Substitutions in a minibinder against a Lactobacillus single-stranded DNA-binding protein

The starting design was a three-helix minibinder of 63 residues, modelled against single-stranded DNA-binding protein from Lactobacillus.

Target sequence: MGLITDAFKELQKENFDPKKDDISSGFQPIPDGTYTVTLSGVNHGTWDSGTDYVRFSFDVVAGEQAGRQEHIVVYLNETKKDGTPKSKSSIIRSIKMIQKIGAMIDFEVPDKVFMGANESEDYELIQEAFHNAGVIGKLLKLTIKTTPNKNDPDHPWRNYKFDTAEQPTTANVEDPFKDAQENVEIKDNDLPF

Starting binder sequence: MSDRKPLTAEQYLALVMRLAQRIDKAGDKAPKLRRKLRRIRRAYARSGGKDFTMADVRDILRR

Predicted starting complex, target first:
């Protein structure tokens, strides 16, 4: 696959509008601040290195940063890539983050998602739990704060805080797809609207 | 609700939430819907949260 094709596919992920967007759009991280976001995805993935993870995806819904996404990758591996063990406190921090995200959208993450046969199974159980609970799309407040990284100043630490957001009632908004019968695979899973 | 009446902030957020849930269930259609939802969020932001209507939403969804 050619470099131009790869770059173009990356650009497609941004939904760049050449009439309205600045050329620099999407090259800089979302600035520090507090944003209203939706939880748009919980995905178990694997890097090319073979390292598994779970990724939480948050879409900014309002303000200057609307349309942008923040991805937060969470690791539960017990061993670093160099074979040394991760600190227990690091793993606990990851578990707390997953539980906190759930709690802020009124979803108690079941204990069993952390009790799989291995970390890959844990990630799969986490993915399933969030999707089966019907909480994808719920609103949160996401606070982003960057801090200096003494060991690698070009890659500052990104720190996250999660808070509740008021969930709107859907009773007063019409279904935008009421006449779009061509989208048969988009089932009426509007509950729990 | 008239397609020409501006959406309130609550109605906009409810729409975004509803669309995000549909994307989660959309299978092969999810990437296309995700792009359309991004356009909706950006259009709402550019309007300043004013004069953005369901007609605008449906226009974006038709593209």
């Amino acid at each position: 696959m050619g470099l131009i094709t790869d770059a173009f596919k990356e650009l497609q992920k941004e939904n760049f509008d050449p009439k309205k967007d600045d050329i620099s759009s999407g090259f800089q991280p979302i600035p520090d601040g507090t944003y209203t976001v939706t939880l748009s995805g919980v995905n178990h993935g694997t890097w090319d290195s073979g390292t598994d993870y779970v990724r939480f995806s948050f879409d900014v819904v309002a303000g200057e940063q609307a349309g942008r996404q923040e991805h937060i990758v969470v690791y539960l591996n017990e061993t670093k890539k160099d074979g040394t063990p991760k600190s227990k406190s690091s793993i606990i921090r990851s578990i707390k983050m997953i539980q906190k995200i759930g709690a802020m959208i009124d979803f108690e993450v079941p204990d069993k998602v952390f009790m799989g046969a291995n970390e890959s199974e844990d990630y799969e159980l986490i993915q399933e739990a969030f999707h089966n609970a019907g909480v994808i799309g719920k609103l949160l407040k996401l606070t982003i704060k960057t801090t200096p990284n003494k060991n690698d100043p070009d890659h500052p630490w990104r720190n996250y805080k999660f808070d509740t957001a008021e969930q709107p009632t859907t009773a007063n908004v019409e279904d935008p797809f009421k006449d779009a019968q061509e989208n048969v695979e988009i089932k009426d899973n509007d509950l729990p609207f | 609700m008239s397609d020409r009446k501006p959406l309130t902030a609550e109605q906009y957020l409810a729409l975004v939430m509803r669309l995000a849930q549909r994307i989660d269930k959309a299978g092969d259609k999810a990437p296309k819907l995700r792009r359309k939802l991004r356009r909706i969020r950006r259009a709402y932001a550019r309007s300043g949260g004013k004069d953005f209507t369901m007609a605008d939403v449906r226009d974006i969804l038709r593209r």

All structures and binding effects described here were computed, and none was measured.

Helix 1 of the binder lay across a largely nonpolar patch, with Y12, L13, A14 and M17 against the target's V61, K138, L139 and P168. The binder's E10 and R18 hydrogen-bonded to the backbone of the target loop following P168. Further along that loop, the target's P176 and F177 met the binder's L15, L19, L33, M54 and L61. Helix 2 presented a row of arginines, with R41, R42 and R46 forming salt bridges to target aspartates. This design served as the first parent sequence, the best so far, against which each trial was judged until another replaced it.

1. P31→R was predicted to be very harmful. The binder's P31, in helix 2, had no steady contact with the target, yet the variant could not be placed reliably. Proline may have helped shape the helix, or added positive charge may have been unwelcome, but the contacts did not explain the result.

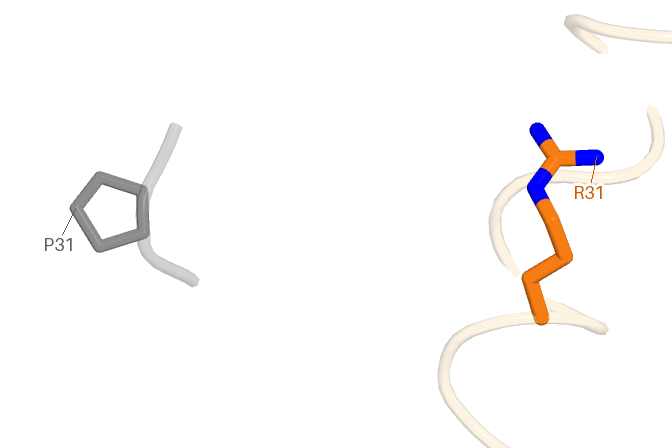
P31→R, laid onto the parent's pose, with no target residue near enough to draw; close-ups show the old side chain in gray, the new in orange and target residues in blue. In every panel, a dashed line is a polar contact in that particular model; the text follows the consensus of the predictions, so the two can differ.

2. L15→F was predicted to impair binding. Leucine in helix 1 had rested against the target's P176, and with phenylalanine the complex became uncertain. Both side chains are hydrophobic, so the larger, stiffer ring was perhaps a poor fit beside the proline.

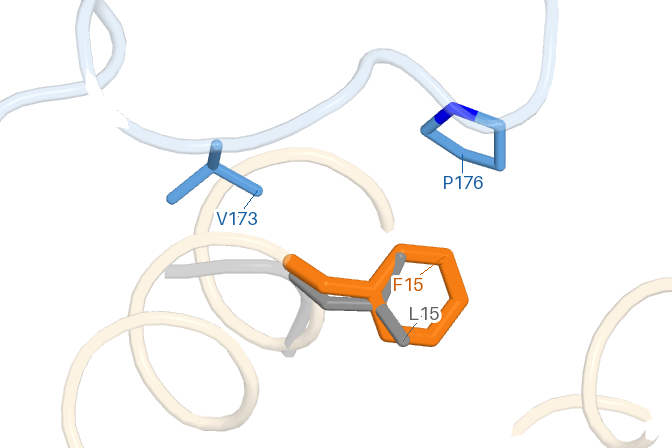
L15→F with the target's V173 and P176.

3. With E10→S/R18→M/R42→W, the modelled interface deteriorated sharply. The binder's E10 had touched the target's P168 and bonded to the T169 backbone, its R18 had bonded to the backbone of T170 and V173, and its R42 had paired with D21. Serine is much shorter than glutamate, and neither methionine nor tryptophan carries a charge. No dependable pose emerged, and the blame could not be divided.

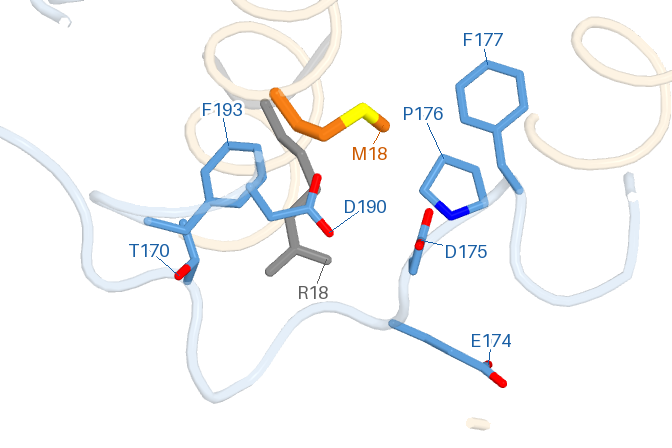
R18→M, laid onto the parent's pose, with target residues including T170, D175, P176 and F177.

4. M17→E/R18→Y/R35→T was predicted to bind far more weakly. The binder's M17 had lain against the target's K138 and P168, so glutamate put a charge where a nonpolar side chain had fitted. Tyrosine replaced the hydrogen-bonding R18, and threonine replaced R35, whose backbone had bonded to the target's N15. The variant found no reliable placement, and any of the three could have contributed.

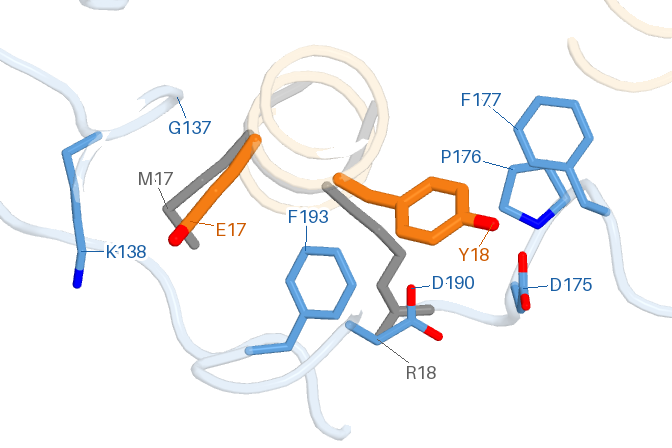
R18→Y and M17→E, laid onto the parent's pose, with target residues including G137, K138, D175 and F177.

5. R35→V was predicted to be harmless, though no gain. The backbone hydrogen bond from this helix 2 position to the target's N15 disappeared, and valine made no lasting contact in its place. That bond was apparently dispensable. The parent sequence stayed as it was.

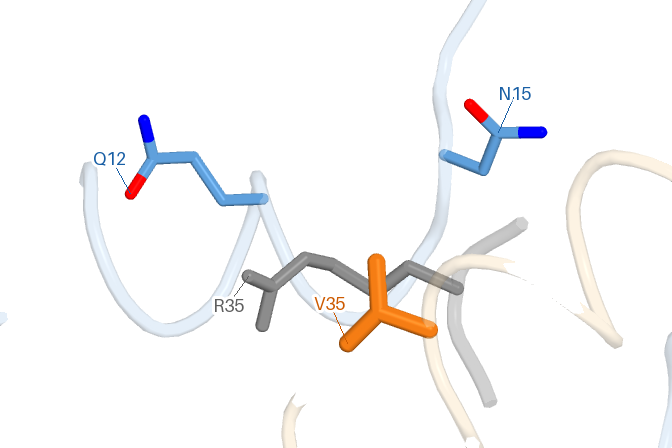
R35→V with the target's Q12 and N15.

6. L13→Y left predicted binding about the same. Tyrosine kept leucine's contacts with the target's V61, L139 and P168 and also reached A62, while the binder's R39 lost its hydrogen bond to the target's N15. This helix 1 site seemed to have room for a ring without rewarding it, and the substitution was not kept.

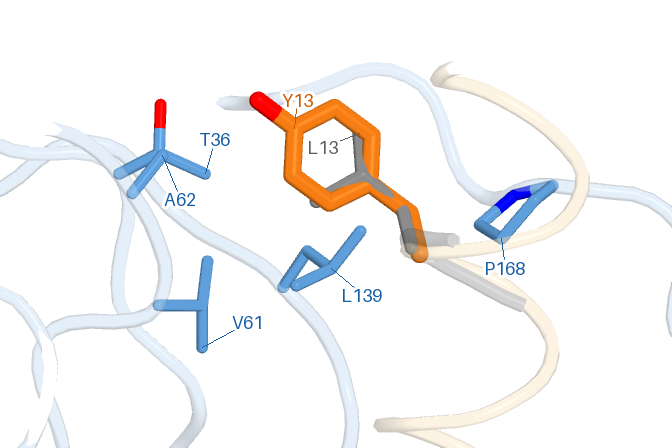
L13→Y with target residues including V61, A62, L139 and P168.

7. R18→N/R38→K/A45→G was predicted to improve binding greatly. Asparagine gave up the binder's R18 bonds to the target backbone at T170 and V173. Lysine at 38 left the target's K13, N15 and Q69 and settled against G67, while glycine at 45, like alanine, only grazed G63 and A66. Elsewhere, the binder's A14 reached the target's V173 and its Y44 reached A62, and its Q11 let go of N172. Smaller side chains may have let the helices seat more comfortably, but no substitution could be credited alone. All three were carried into the new parent sequence.

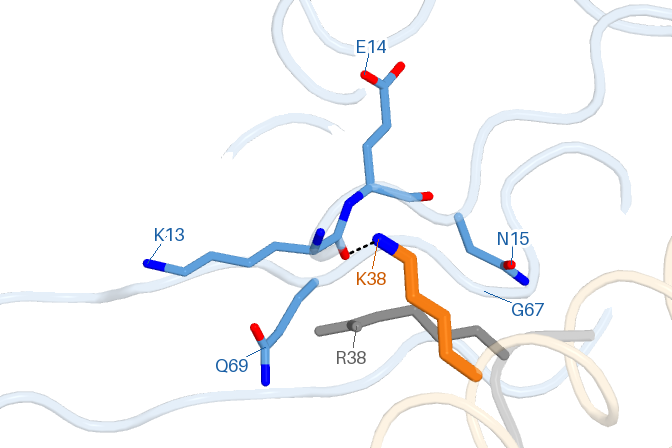
R38→K with the target's K13, E14, N15, G67 and Q69.

8. R42→M was predicted to weaken binding severely. The salt bridge from helix 2 to the target's D21 vanished, and methionine lay against the target's N15 instead. The binder shifted, bringing its Q11 and V16 onto the target but breaking its L15 contact with V173 and its R41 bond to the G67 backbone. Positive charge at 42 probably helped to hold this pose.

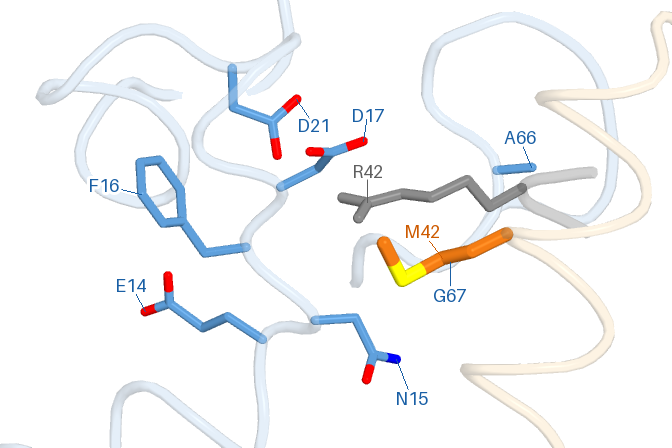
R42→M with target residues including N15, D17, D21 and G67.

9. The modelled interface deteriorated badly with Q21→V/K32→Y/R42→Y. Valine at binder position 21 stayed at the fringe of the target's I136, and tyrosine at 32 exchanged a contact with N189 for L191 and F193, at the end of the target chain. Tyrosine at 42 lost the bridge to the target's D21 and merely brushed A66 and G67. That loss echoed trial 8, though the other substitutions may have shared the cost.

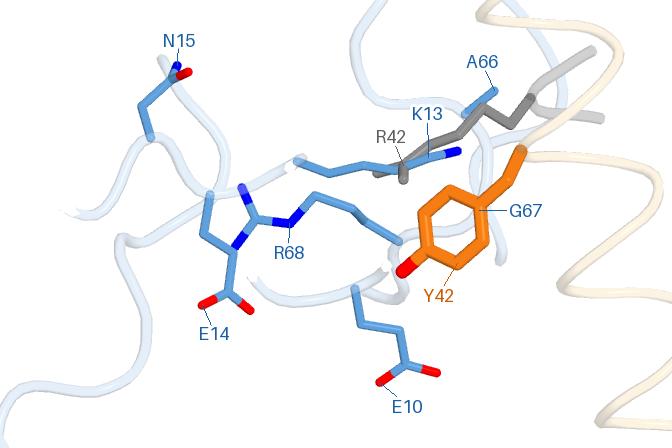
R42→Y with target residues including N15, A66, G67 and R68.

10. R22→K/D24→N/K38→R was predicted to be harmful. The binder's R22 had bridged to the target's D175 and leaned on F177, whereas lysine hardly reached D175. Asparagine at 24 preserved the contacts with the target's H131 and I136, and arginine at 38 stayed against G67. The clearest loss was thus at 22, where arginine's flat guanidinium group may suit a site with both an acid and a ring, but that substitution was not tested alone.

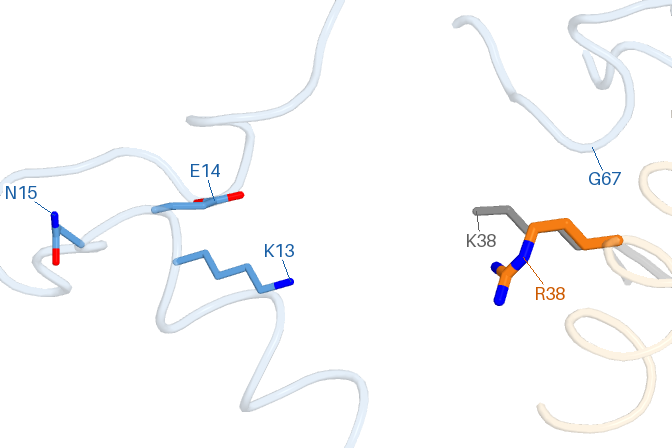
K38→R with the target's K13, E14, N15 and G67.

11. R46→W was predicted to bind more weakly. Tryptophan in helix 2 retained the contact with the target's K20 but could not form the salt bridges to D17 and D21. As at position 42, these acids seemed to favor a positive partner over a hydrophobic one.

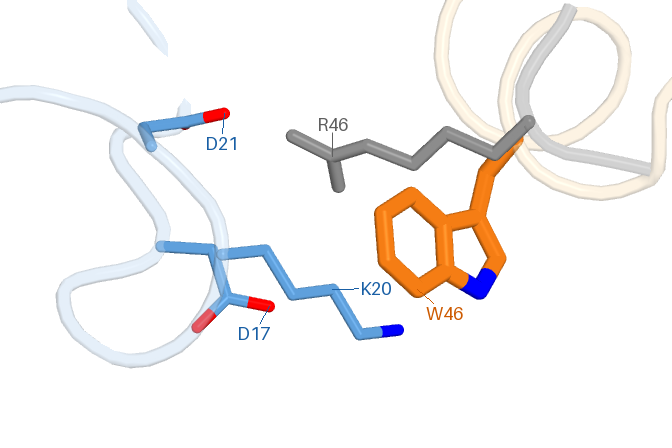
R46→W with the target's D17, K20 and D21.

12. R41→T/V57→Y/R58→Y made little difference to predicted binding. Threonine at 41 lost the salt bridge to the target's D59 but kept the V61 contact and a bond to the G67 backbone. In helix 3, both tyrosines lay against the target's P176, at the price of the R58 links to E174 and D175. The pose shifted, and new nonpolar contact may have offset the polar losses. The parent sequence was retained.

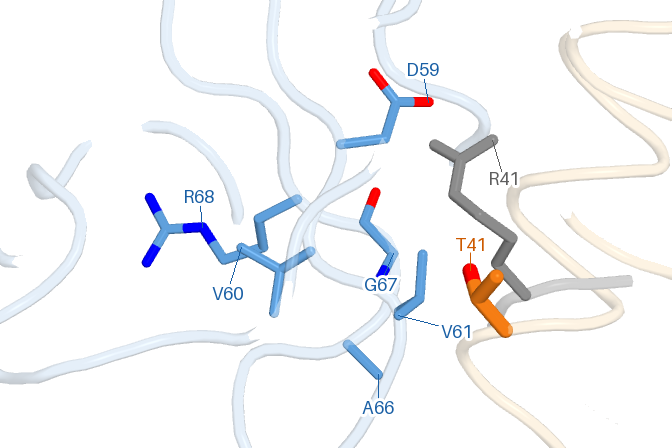
R41→T with target residues including D59, V60, V61 and G67.

13. D24→Y/A30→H/R58→W was predicted to impair binding heavily. Tyrosine at 24 lost the hydrogen bond to the target's H131, though it touched G41, H131 and I136. Histidine at 30 found no steady partner, and tryptophan at 58 traded the polar links to the target's E174 and D175 for contact with P176. The binder moved, loosening its L15 and R41 contacts. Because an aromatic at 58 had been tolerated in trial 12, losing that arginine was unlikely to be the whole explanation.

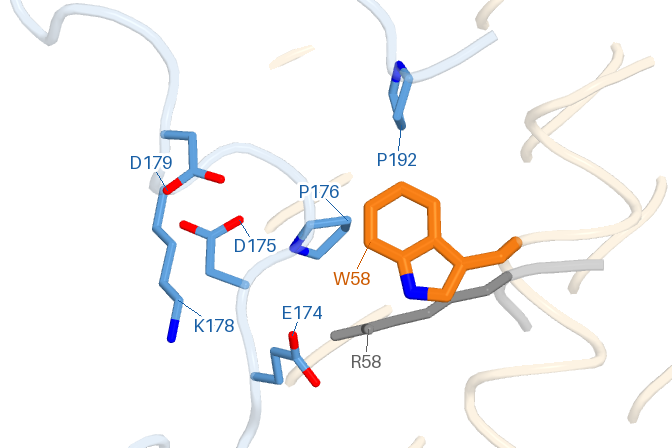
R58→W with target residues including E174, D175, P176 and K178.

14. Predicted binding suffered greatly from E10→F alone. Glutamate in helix 1 had lain on the target's P168 while bonding to the T169 backbone. A phenylalanine side chain cannot make that bond, and the model no longer settled on a trustworthy complex. Together with trial 3, this suggested that the binder's E10 anchored the target loop.

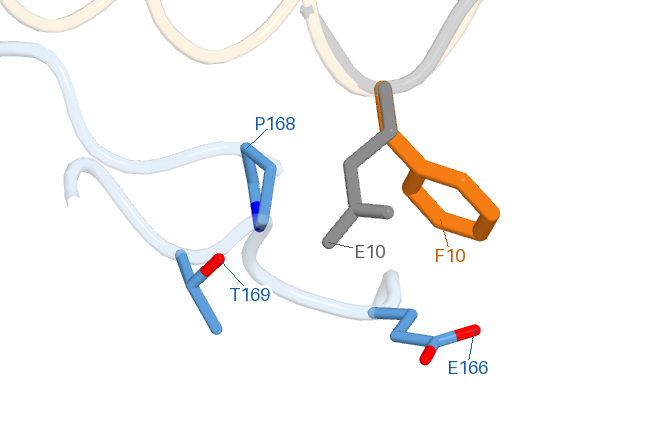
E10→F, laid onto the parent's pose, with the target's E166, P168 and T169.

15. R58→A was predicted to be harmful. Alanine removed the salt bridge to the target's E174 and the bond to the D175 backbone, and a new backbone bond from the binder's M1 to E174 did not make up for them. Unlike the tyrosine of trial 12, alanine offered P176 nothing in exchange, which may explain the difference.

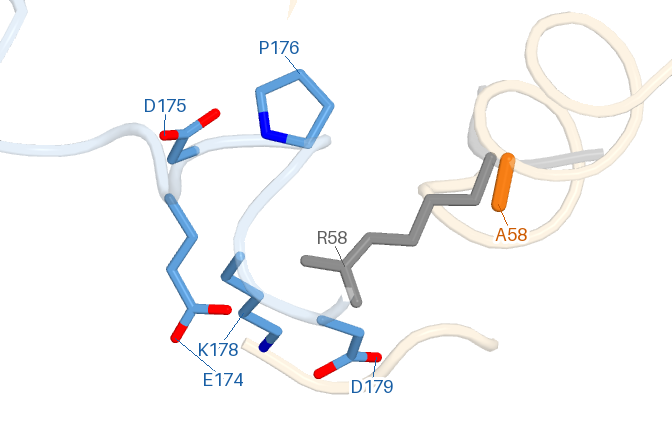
R58→A with target residues including E174, D175 and P176.

16. L15→G/K29→N/P31→F was predicted to be harmless overall. Glycine gave up leucine's hold on the target's V173 and P176, asparagine at 29 left P192, and phenylalanine at 31 made only glancing contacts. The pose rearranged, with the binder's L7, Y12 and L19 meeting the target's P176, F177 and A180, while its R22 lost the bridge to D175. Other hydrophobic residues apparently stood in for L15, and proline at 31 was not indispensable in this setting. None of these substitutions was kept.

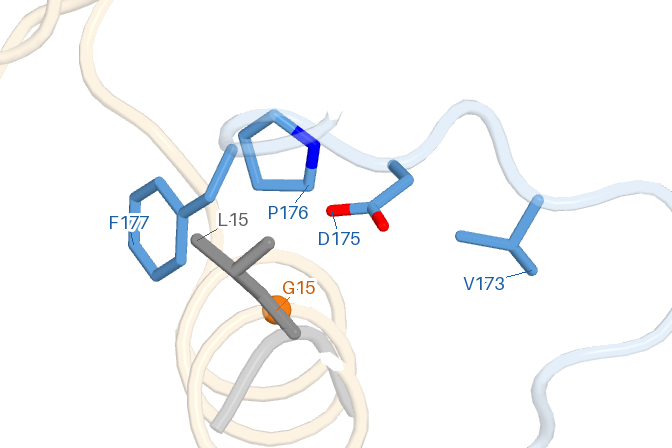
L15→G with the target's V173, D175, P176 and F177.

17. D3→S/E10→I/M54→I was predicted to bind much more weakly, and its pose was unreliable. Serine removed the binder's D3 charge from beside the target's E174, which might have eased repulsion. However, isoleucine at 10 could not bond to the target's T169, and a branched side chain replaced the flexible M54 against E174 and P176. Given trial 14, losing E10 was a plausible cause, though it was not isolated here.

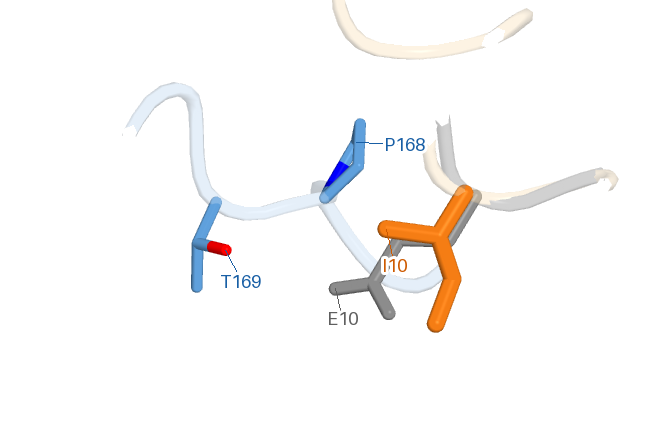
E10→I, laid onto the parent's pose, with the target's P168 and T169.

18. With R41→M, the modelled interface improved. Methionine kept arginine's contacts with the target's D59, V61 and G67 while giving up the salt bridge to D59 and the backbone bonds to V60 and G67. The pose shifted, and the binder's L15 left the target's V173. The site seemed to value a long nonpolar side chain above a charge, perhaps because burying a charge beside V61 is costly. This also fitted the tolerance of the shorter threonine in trial 12. The substitution was kept.

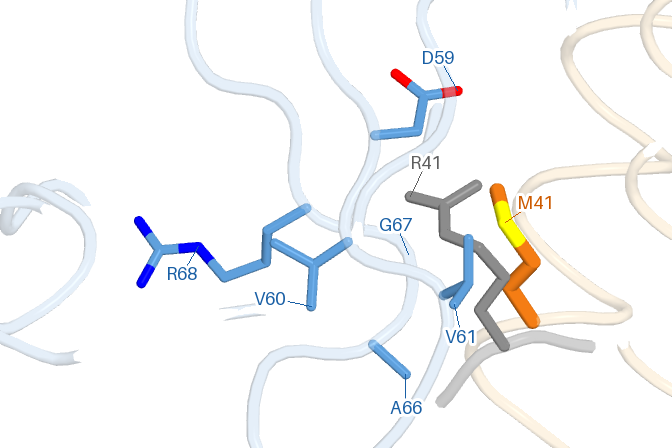
R41→M with target residues including D59, V60, V61 and G67.

The best design overall came from trial 18 and carried R18→N/R38→K/R41→M/A45→G. Its interface was modelled with confidence, and it was predicted to bind far more tightly than the starting design.

Final binder sequence: MSDRKPLTAEQYLALVMNLAQRIDKAGDKAPKLRRKLKRIMRAYGRSGGKDFTMADVRDILRR

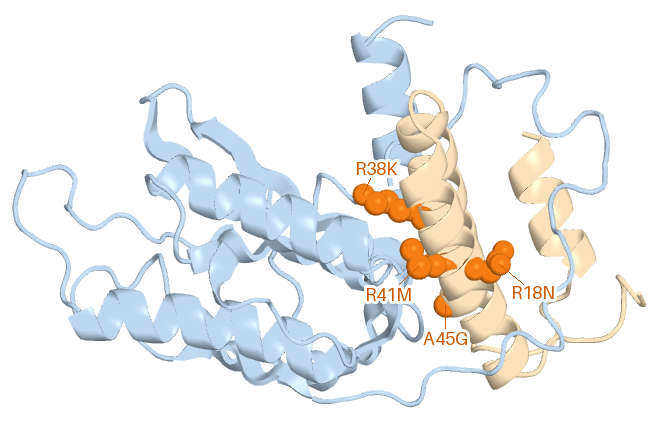
The final complex, with the target in pale blue, the binder in pale orange and side chains that differ from the start as orange spheres.

For this target, the predictions favored nonpolar cover over two areas. The binder's Y12, L13, A14, M17 and M41 covered the surface around the target's V61, L139 and P168, with methionine preferred to arginine at 41. The binder's L15, L19, L33, M54 and L61 gathered around the target's P176 and F177. Several of these positions were never varied, so their roles rested on contacts alone. Smaller residues at binder positions 18, 38 and 45 were favored as a set.

Around these areas, the predictions favored glutamate at binder position 10 for the target's T169, arginine at 58 for E174 and, less certainly, arginine at 22 for D175 and a polar residue at 24 for H131. Arginines at 42 and 46 were also preferred, although their bridges to the target's aspartates were not seen in the final model. The changes to avoid, on these predictions, were replacing the binder's E10, making 42 or 46 hydrophobic, cutting 58 back to alanine, and putting phenylalanine at 15 or arginine at 31.